Scientist: The target is acyl carrier protein from Bacteria candidate phyla: MASIEERVRDLVIEQLGVKPEDVTPEASFIDDLGADSLDTVELVMAFEEAFDLEIPDEDAEKMVTVGDAVKYLESRQTS

The starting antibody Fv, numbered sequentially along its heavy (H:) and light (L:) chains, is: VH: EVKLVESGGGLVKPGGSLKLSCTASGITVGEYGMSWVRQIPEKRLEWVASIESGGGTYYPDSVKGRFTISRDNVRNILYLQMSSLRSEDTALYYCARGRFFKYWGQGTLVTVSS VL: DIVMTQAAFSNPVTLGTSASISCRSTKSLLRSRGRSPLYWYLQKPGQSPQLLIYQGSMRFSGVPDRFSSSGSGTDFTLRISRVEAEDVGVYYCAQALGYSATFGGGTKLEIK

Modelled complex:
């Protein structure tokens, strides 16, 4: 079973076309991974679909790094 | 279980005005981008308006200046104000979540005819 | 504007066999780093459109894995393996490179 962190890393690698070694918890989507505004909207949609939830735009704006996304998705996955 | 339900369609004469509503449940319209897409019967889909959560609005040239997208976040309703209507505006109008149209309503029919 | 072109009809298919639906854009949707902003929607008879595929090849929630999309640049293909009766409808491709999304004319899937 893939962890939330593993699933987030896989989505970021696939969506942004970046090297696995560049996808660290500290990596910024925009500044470090080179995402533009279209990339970030599409990445958020990929998170919503992978984790079966709706992410308000205000919350999406707070997800600056890969680690931010992992923490957010972990907090939303309470069964 | 996001649901979008459009209303306010009907028959209107050329040059007239009409305001469409989209009532949302399962999401808060103010927290997302929202769009209107129309479908000319048995023909193409055409995007006609979008509003960002931050309030920015976008339109194609075909409707710019005639259509205004807006919302009431308290009542959780998205609107499309249409004016200077033409026969080519006859279509089924859908509201949708986002600019990638993740969820669609059932549509409301607007007929512009003399 | 980017024009998306689809044939109006697919070749009729036998239940349980594969179908392919083509979509062509007048401008390359290839991005230097990300996936192509190509989307597929299905409109079943009497229903509104529903999202099937986003970002070129990602399946939306609840979409069976017998649906897949491939292609790059200007040419894209939606493939449906093991076609079922519930797959009948009109399939639309769309591009969303900017705020101005444009849709193909739709391809009606027919079963023999």
């Amino acid at each position: 079973m893939a962890s939330i962190e593993e699933r987030v890393r896989d989505l970021v690698i696939e969506q942004l076309g970046v090297k696995p070694e560049d996808v660290t918890p500290e990596a910024s989507f925009i500044d470090d991974l080179g995402a533009d505004s279209l990339d970030t909207v599409e990445l958020v949609m990929a998170f919503e679909e992978a984790f079966d939830l709706e992410i308000p735009d205000e919350d999406a704006e707070k997800m600056v790094t890969v680690g931010d996304a992992v923490k957010y998705l972990e907090s939303r996955q309470t069964s | 279980e996001v649901k979008l339900v459009e209303s306010g369609g009907g028959l209107v004469k050329p040059g007239g005005s009409l305001k469409l509503s989209c009532t949302a449940s399962g999401i808060t319209v103010g927290e997302y981008g929202m769009s209107w897409v129309r479908q000319i019967p048995e023909k193409r889909l055409e995007w006609v308006a979008s509003i960002e959560s931050g309030g920015g609005t976008y339109y194609p040239d075909s409707v710019k200046g005639r259509f205004t997208i807006s919302r009431d976040n308290v009542r959780n309703i998205l609107y499309l104000q249409m004016s200077s209507l033409r026969s080519e505006d006859t279509a089924l109008y859908y509201c949708a979540r986002g600019r990638f149209f993740k969820y669609w309503g059932q549509g409301t029919l607007v007929t512009v005819s003399s | 504007d980017i024009v998306m072109t689809q044939a109006a009809f697919s070749n009729p298919v036998t239940l349980g066999t594969s179908a392919s639906i083509s979509c062509r854009s007048t401008k390359s949707l290839l991005r230097s780093r990300g996936r192509s902003p190509l989307y597929w929607y299905l409109q079943k008879p009497g229903q509104s459109p529903q999202l099937l595929i986003y970002q070129g090849s990602m399946r939306f929630s609840g979409v069976p894995d017998r649906f897949s999309s491939s292609g790059s640049g200007t040419d894209f293909t939606l493939r449906i393996s093991r076609v079922e009766a519930e797959d009948v409808g009109v399939y639309y491709c769309a591009q969303a490179l900017g705020y101005s999304a444009t849709f193909g004319g739709g391809t009606k899937l027919e079963i023999k």

Colleague: Every structure and binding effect we discuss is computed rather than measured.

Scientist: True or false: asparagine in place of H:Arg97, phenylalanine in place of L:Tyr39 and lysine in place of L:Tyr54 would favor binding.

Colleague: False; predicted binding falls sharply. Originally, H:Arg97 in CDR-H3 forms salt bridges with the target's Glu48 and Glu54, L:Tyr39 in CDR-L1 hydrogen-bonds to Glu42, and framework L:Tyr54 rests against Met45, Ala46 and Glu49. The variant has no reliable pose, and no mutation can be singled out.

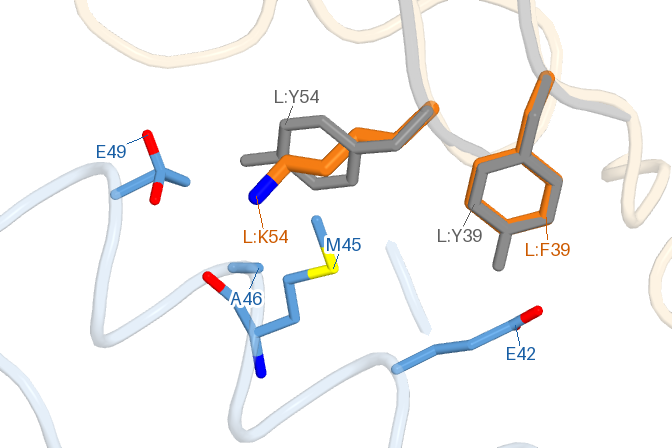
L:Tyr54 to lysine and L:Tyr39 to phenylalanine, overlaid on the earlier pose near Glu42, Met45 and Glu49, with old side chains gray, new orange and target blue. Each close-up shows one of several predicted models, with close polar atoms joined by dashes; a bond that most other predictions lack is treated as absent in the text.

Scientist: Would you expect tryptophan in place of L:Arg31, in CDR-L1, to loosen the hold?

Colleague: Yes, the modelled hold loosens greatly. The arginine pairs with Asp36 and Asp39 and leans on Leu38. Tryptophan leaves the pose uncertain, plausibly because a neutral ring cannot replace those salt bridges.

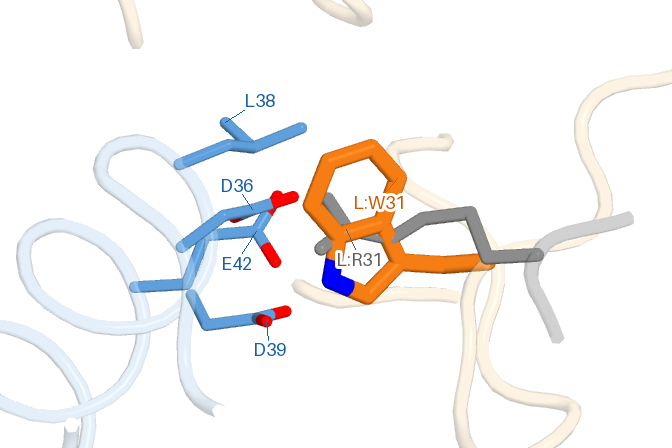
L:Arg31 to tryptophan, overlaid on the earlier pose near Asp36, Leu38 and Asp39.

Scientist: Is binding lost with asparagine in place of H:Lys102 and serine in place of L:Arg33?

Colleague: Yes, predicted binding declines steeply. H:Lys102 in CDR-H3 touches Met45 and pairs with Glu48, Glu49 and Glu54, while L:Arg33 in CDR-L1 hydrogen-bonds to the Gly34 backbone. No dependable pose emerges, and either mutation could be responsible.

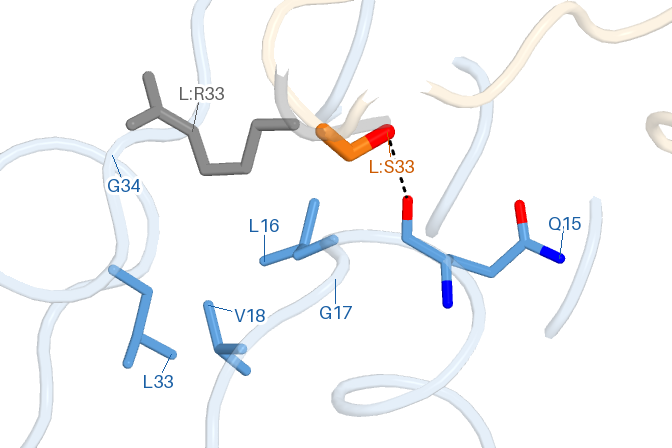
L:Arg33 to serine near Leu16, Gly17 and Gly34.

Scientist: True or false: asparagine in place of L:Arg33, alone, would favor binding.

Colleague: True; predicted binding improves, and this becomes the running best. Asparagine gives up Gly34, hydrogen-bonds to Asp39 and the Gln15 backbone, and nestles against Leu16. A short amide, able to donate and accept hydrogen bonds, seems to suit this spot.

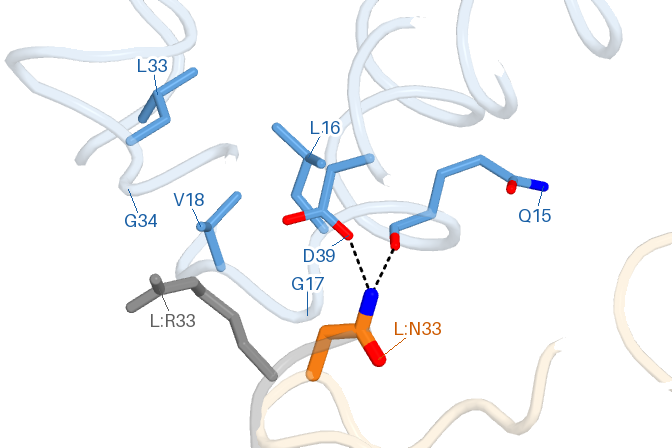
L:Arg33 to asparagine near Gln15, Leu16, Gly34 and Asp39.

Scientist: Would you expect lysine in place of L:Met58 and tryptophan in place of L:Phe60, both in CDR-L2, to loosen the hold?

Colleague: No, the computed hold tightens greatly, and both carry forward. Methionine merely lay against Glu14, whereas lysine forms a salt bridge with it and hydrogen-bonds to Gln15. Tryptophan covers Met45 and Glu49 as phenylalanine did. Elsewhere, L:Tyr54 gains a hydrogen bond to Glu49, while H:Lys102 releases Met45 and Glu49. The new charge pair is a likely explanation, though this step doesn't isolate it.

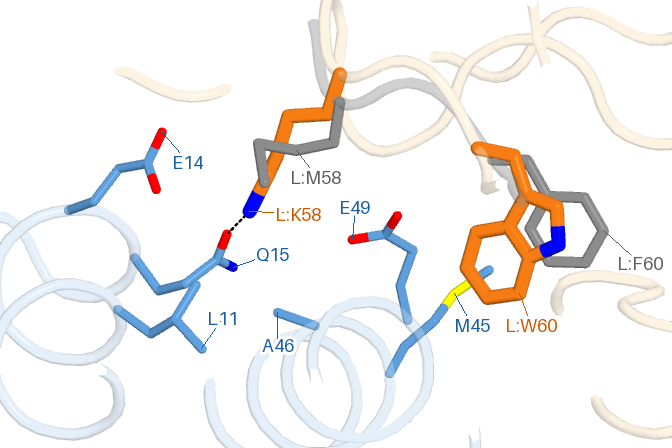
L:Met58 to lysine and L:Phe60 to tryptophan near Glu14, Gln15, Met45 and Glu49.

Scientist: Is binding lost with glutamate in place of L:Leu30, arginine in place of L:Ser32 and serine in place of L:Pro37, all in CDR-L1?

Colleague: No, predicted binding is gained, and all three join the running best. Where serine had no lasting contact, L:Arg32 pairs with Asp39, lies against Leu16 and hydrogen-bonds to the Gly34 backbone. L:30 makes no steady contact either way, and L:37 trades packing on Leu38 for a graze of Glu42. Nearby, L:Arg31 adds a salt bridge to Glu42, and L:Asn33 shifts to Gly17 and the Glu14 backbone.

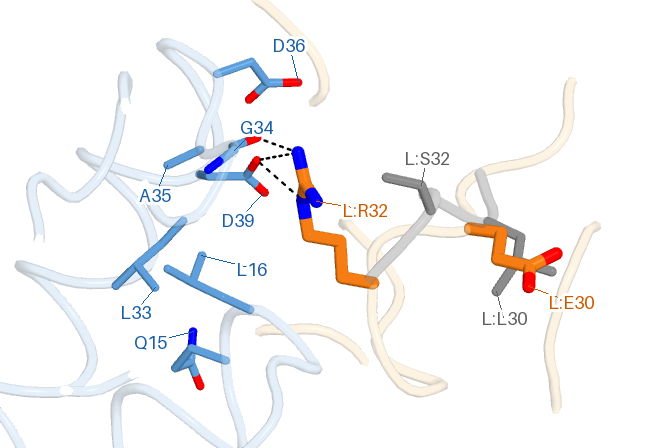
L:Ser32 to arginine and L:Leu30 to glutamate near Leu16, Gly34 and Asp39, with the old binder overlaid on the new pose.

Scientist: True or false: aspartate in place of H:Glu31, serine in place of L:Arg32 and tyrosine in place of L:Arg35 would favor binding.

Colleague: False; the predictions strongly disfavor it. In CDR-H1, aspartate keeps the Pro56 contact and the backbone hydrogen bond to Asp57. In CDR-L1, serine loses its predecessor's contacts, and tyrosine exchanges L:Arg35's salt bridges with Asp39 and Glu42, and its hold on Gln15, for contact with Glu14. Removing positive charge from this acidic patch probably does the damage.

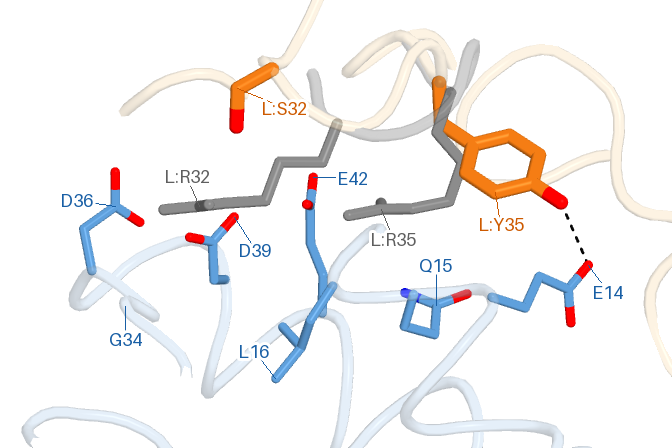
L:Arg32 to serine and L:Arg35 to tyrosine near Glu14, Gln15, Asp39 and Glu42.

Scientist: Would you expect serine in place of L:Tyr54 to loosen the hold?

Colleague: Yes, it loosens in the model. Tyrosine spans Met45 and Glu49 and hydrogen-bonds to the latter; serine only brushes Met45. It retains a hydroxyl, but apparently lacks the ring's reach and packing surface.

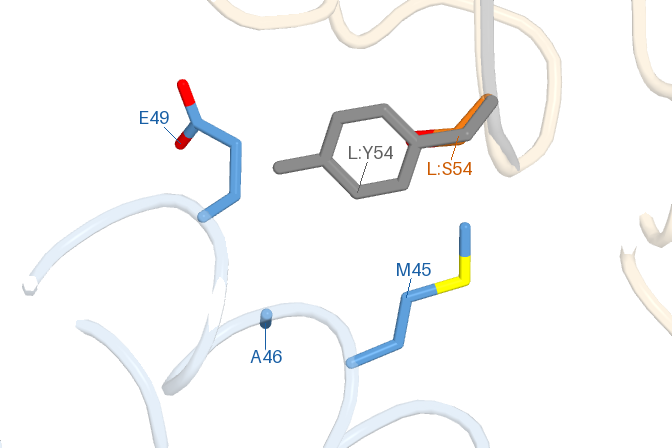
L:Tyr54 to serine near Met45, Ala46 and Glu49.

Scientist: Is binding lost with phenylalanine in place of L:Arg31, lysine in place of L:Arg35 and histidine in place of L:Ser37?

Colleague: Yes, computed binding drops heavily. Phenylalanine only rests on Glu42 and lysine on Gln15, so both positions lose their salt bridges, even though lysine is positive. Histidine adds packing on Leu38 and a hydrogen bond to Glu42, which seemingly cannot compensate.

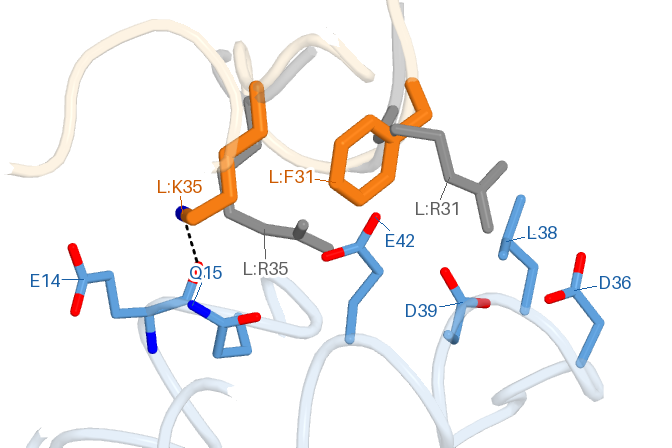
L:Arg35 to lysine and L:Arg31 to phenylalanine near Gln15, Asp36, Asp39 and Glu42.

Scientist: True or false: isoleucine in place of H:Arg99 and histidine in place of L:Arg35 would favor binding.

Colleague: False; predicted binding weakens. In CDR-H3, isoleucine settles against Val41, which arginine only skimmed. Histidine lies against Glu14, abandoning Gln15, Asp39 and Glu42. Like tyrosine and lysine, it fails to reproduce arginine's network, although each comes with other mutations.

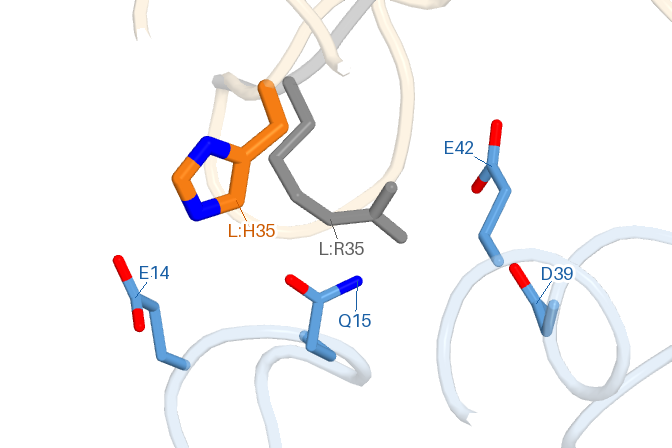
L:Arg35 to histidine near Glu14, Gln15, Asp39 and Glu42.

Scientist: Would you expect serine in place of L:Arg32, by itself, to loosen the hold?

Colleague: Yes, the predicted hold is much looser. The contacts with Leu16, Gly34 and Asp39 vanish, and L:Asn33 returns to the Gln15 backbone. This isolates the arginine's value, and suggests it drove the gain when it arrived.

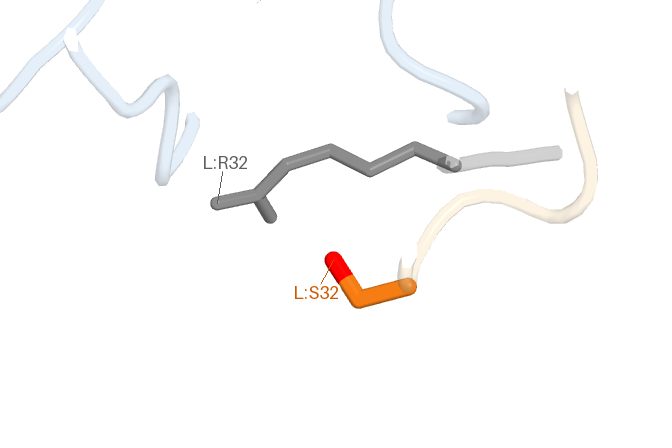
L:Arg32 to serine, with the old binder overlaid on the new pose and no target residue near enough to draw.

Scientist: Is binding lost with aspartate in place of L:Tyr39?

Colleague: Yes, modelled binding declines severely. In the running best, this tyrosine sits against Met45. Aspartate yields no trustworthy pose; presumably it both removes that packing and brings negative charge near Glu42.

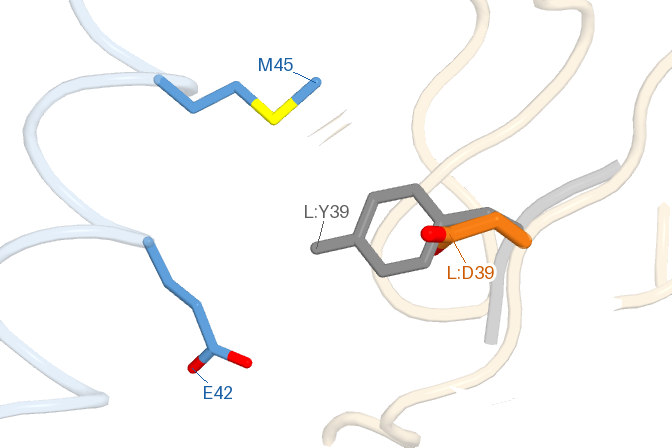
L:Tyr39 to aspartate, overlaid on the earlier pose near Glu42 and Met45.

Scientist: True or false: valine in place of H:Tyr32 and isoleucine in place of H:Phe100 would favor binding.

Colleague: False; predicted binding is far poorer. H:Tyr32 in CDR-H1 lies along Glu54, Ile55 and Pro56, and H:Phe100 in CDR-H3 covers Val41 and Met45. The variant cannot be placed with confidence. Smaller, branched side chains may fill these surfaces poorly, but the two effects aren't separable.

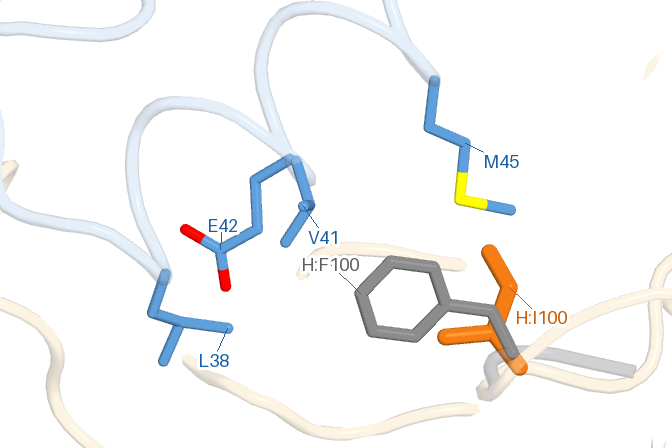
H:Phe100 to isoleucine, overlaid on the earlier pose near Val41 and Met45.

Scientist: Would you expect histidine in place of H:Tyr103, in CDR-H3, to loosen the hold?

Colleague: No, the computed hold is about unchanged, and the running best keeps tyrosine. Both residues touch Glu54 and hydrogen-bond to it, so either polar ring appears adequate.

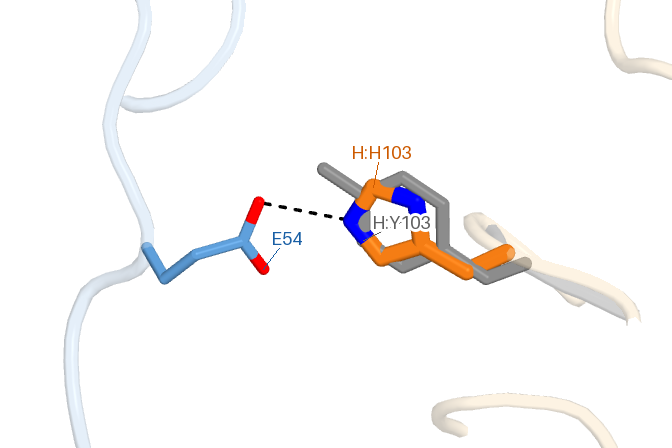
H:Tyr103 to histidine beside Glu54.

Scientist: Is binding lost with phenylalanine in place of L:Trp60?

Colleague: No, predicted binding is roughly preserved, and tryptophan stays. Phenylalanine keeps Glu49 but loses Met45, while H:Phe100 regains Leu38 and Glu42, and H:Lys102 pairs with Glu49 again. This points to L:Lys58 as the main source of the earlier CDR-L2 gain.

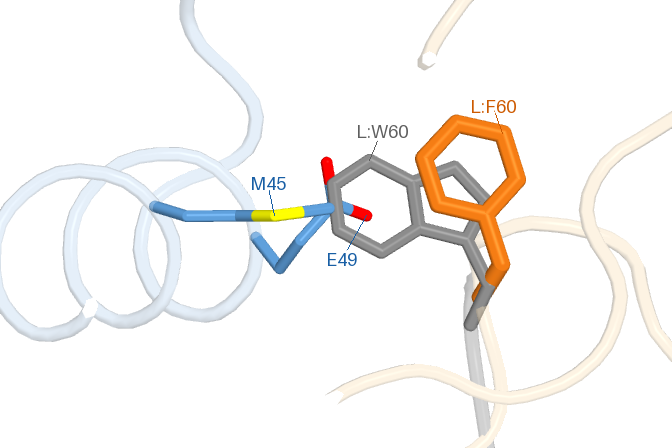
L:Trp60 to phenylalanine near Met45 and Glu49.

Scientist: True or false: tyrosine in place of H:Phe100 and arginine in place of L:Asn33 would favor binding.

Colleague: False; it is predicted to disfavor binding. Tyrosine still covers Val41 and Met45. Arginine keeps Gly17 but loses the hydrogen bond to the Glu14 backbone. That fits the earlier preference for asparagine, though the tyrosine's hydroxyl may contribute too.

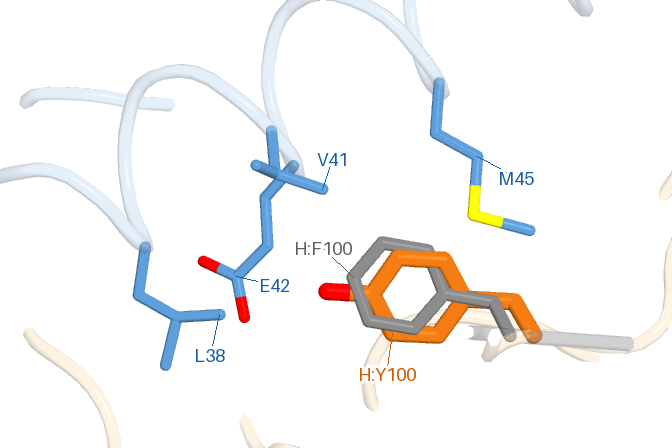
H:Phe100 to tyrosine near Leu38, Val41, Glu42 and Met45.

Scientist: Which design is best overall?

Colleague: The one carrying L:Glu30, L:Arg32, L:Asn33, L:Ser37, L:Lys58 and L:Trp60. Its interface is confidently modelled, and its predicted binding far exceeds the start's: VH: EVKLVESGGGLVKPGGSLKLSCTASGITVGEYGMSWVRQIPEKRLEWVASIESGGGTYYPDSVKGRFTISRDNVRNILYLQMSSLRSEDTALYYCARGRFFKYWGQGTLVTVSS VL: DIVMTQAAFSNPVTLGTSASISCRSTKSLERRNGRSSLYWYLQKPGQSPQLLIYQGSKRWSGVPDRFSSSGSGTDFTLRISRVEAEDVGVYYCAQALGYSATFGGGTKLEIK

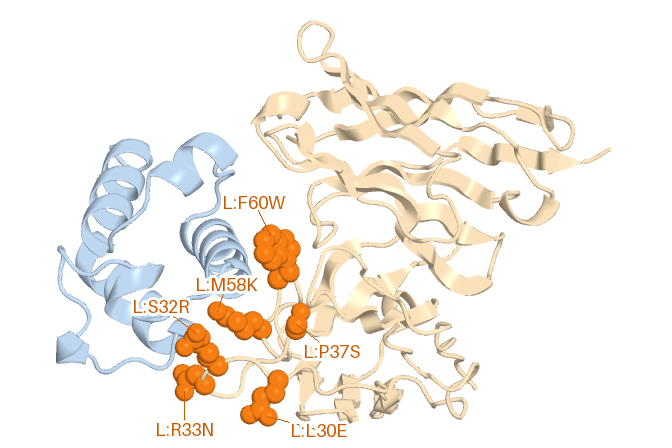
The final complex, with the target pale blue, the binder pale orange and side chains that differ from the start as orange spheres.

Scientist: What does this target want from a binder?

Colleague: The predictions favor well-placed positive charge around a nonpolar patch. Arginines at L:31, L:32 and L:35 engage the cluster of Asp36, Asp39 and Glu42, and L:Lys58 meets Glu14. H:Arg97 and H:Lys102 pair with Glu48 and Glu54, though neither is changed alone. Charge isn't preferred everywhere: at L:33, a short amide reaching the target's backbone beats arginine.

They also favor aromatic rings at L:39, L:54 and H:100 around Met45, and at H:32 along Glu54 to Pro56, with the clearest evidence for the light-chain tyrosines. L:60 accepts phenylalanine or tryptophan, and H:103 tyrosine or histidine. They argue against trading the salt-bridging arginines for neutral residues, shrinking the packing rings, or placing an acid at L:39.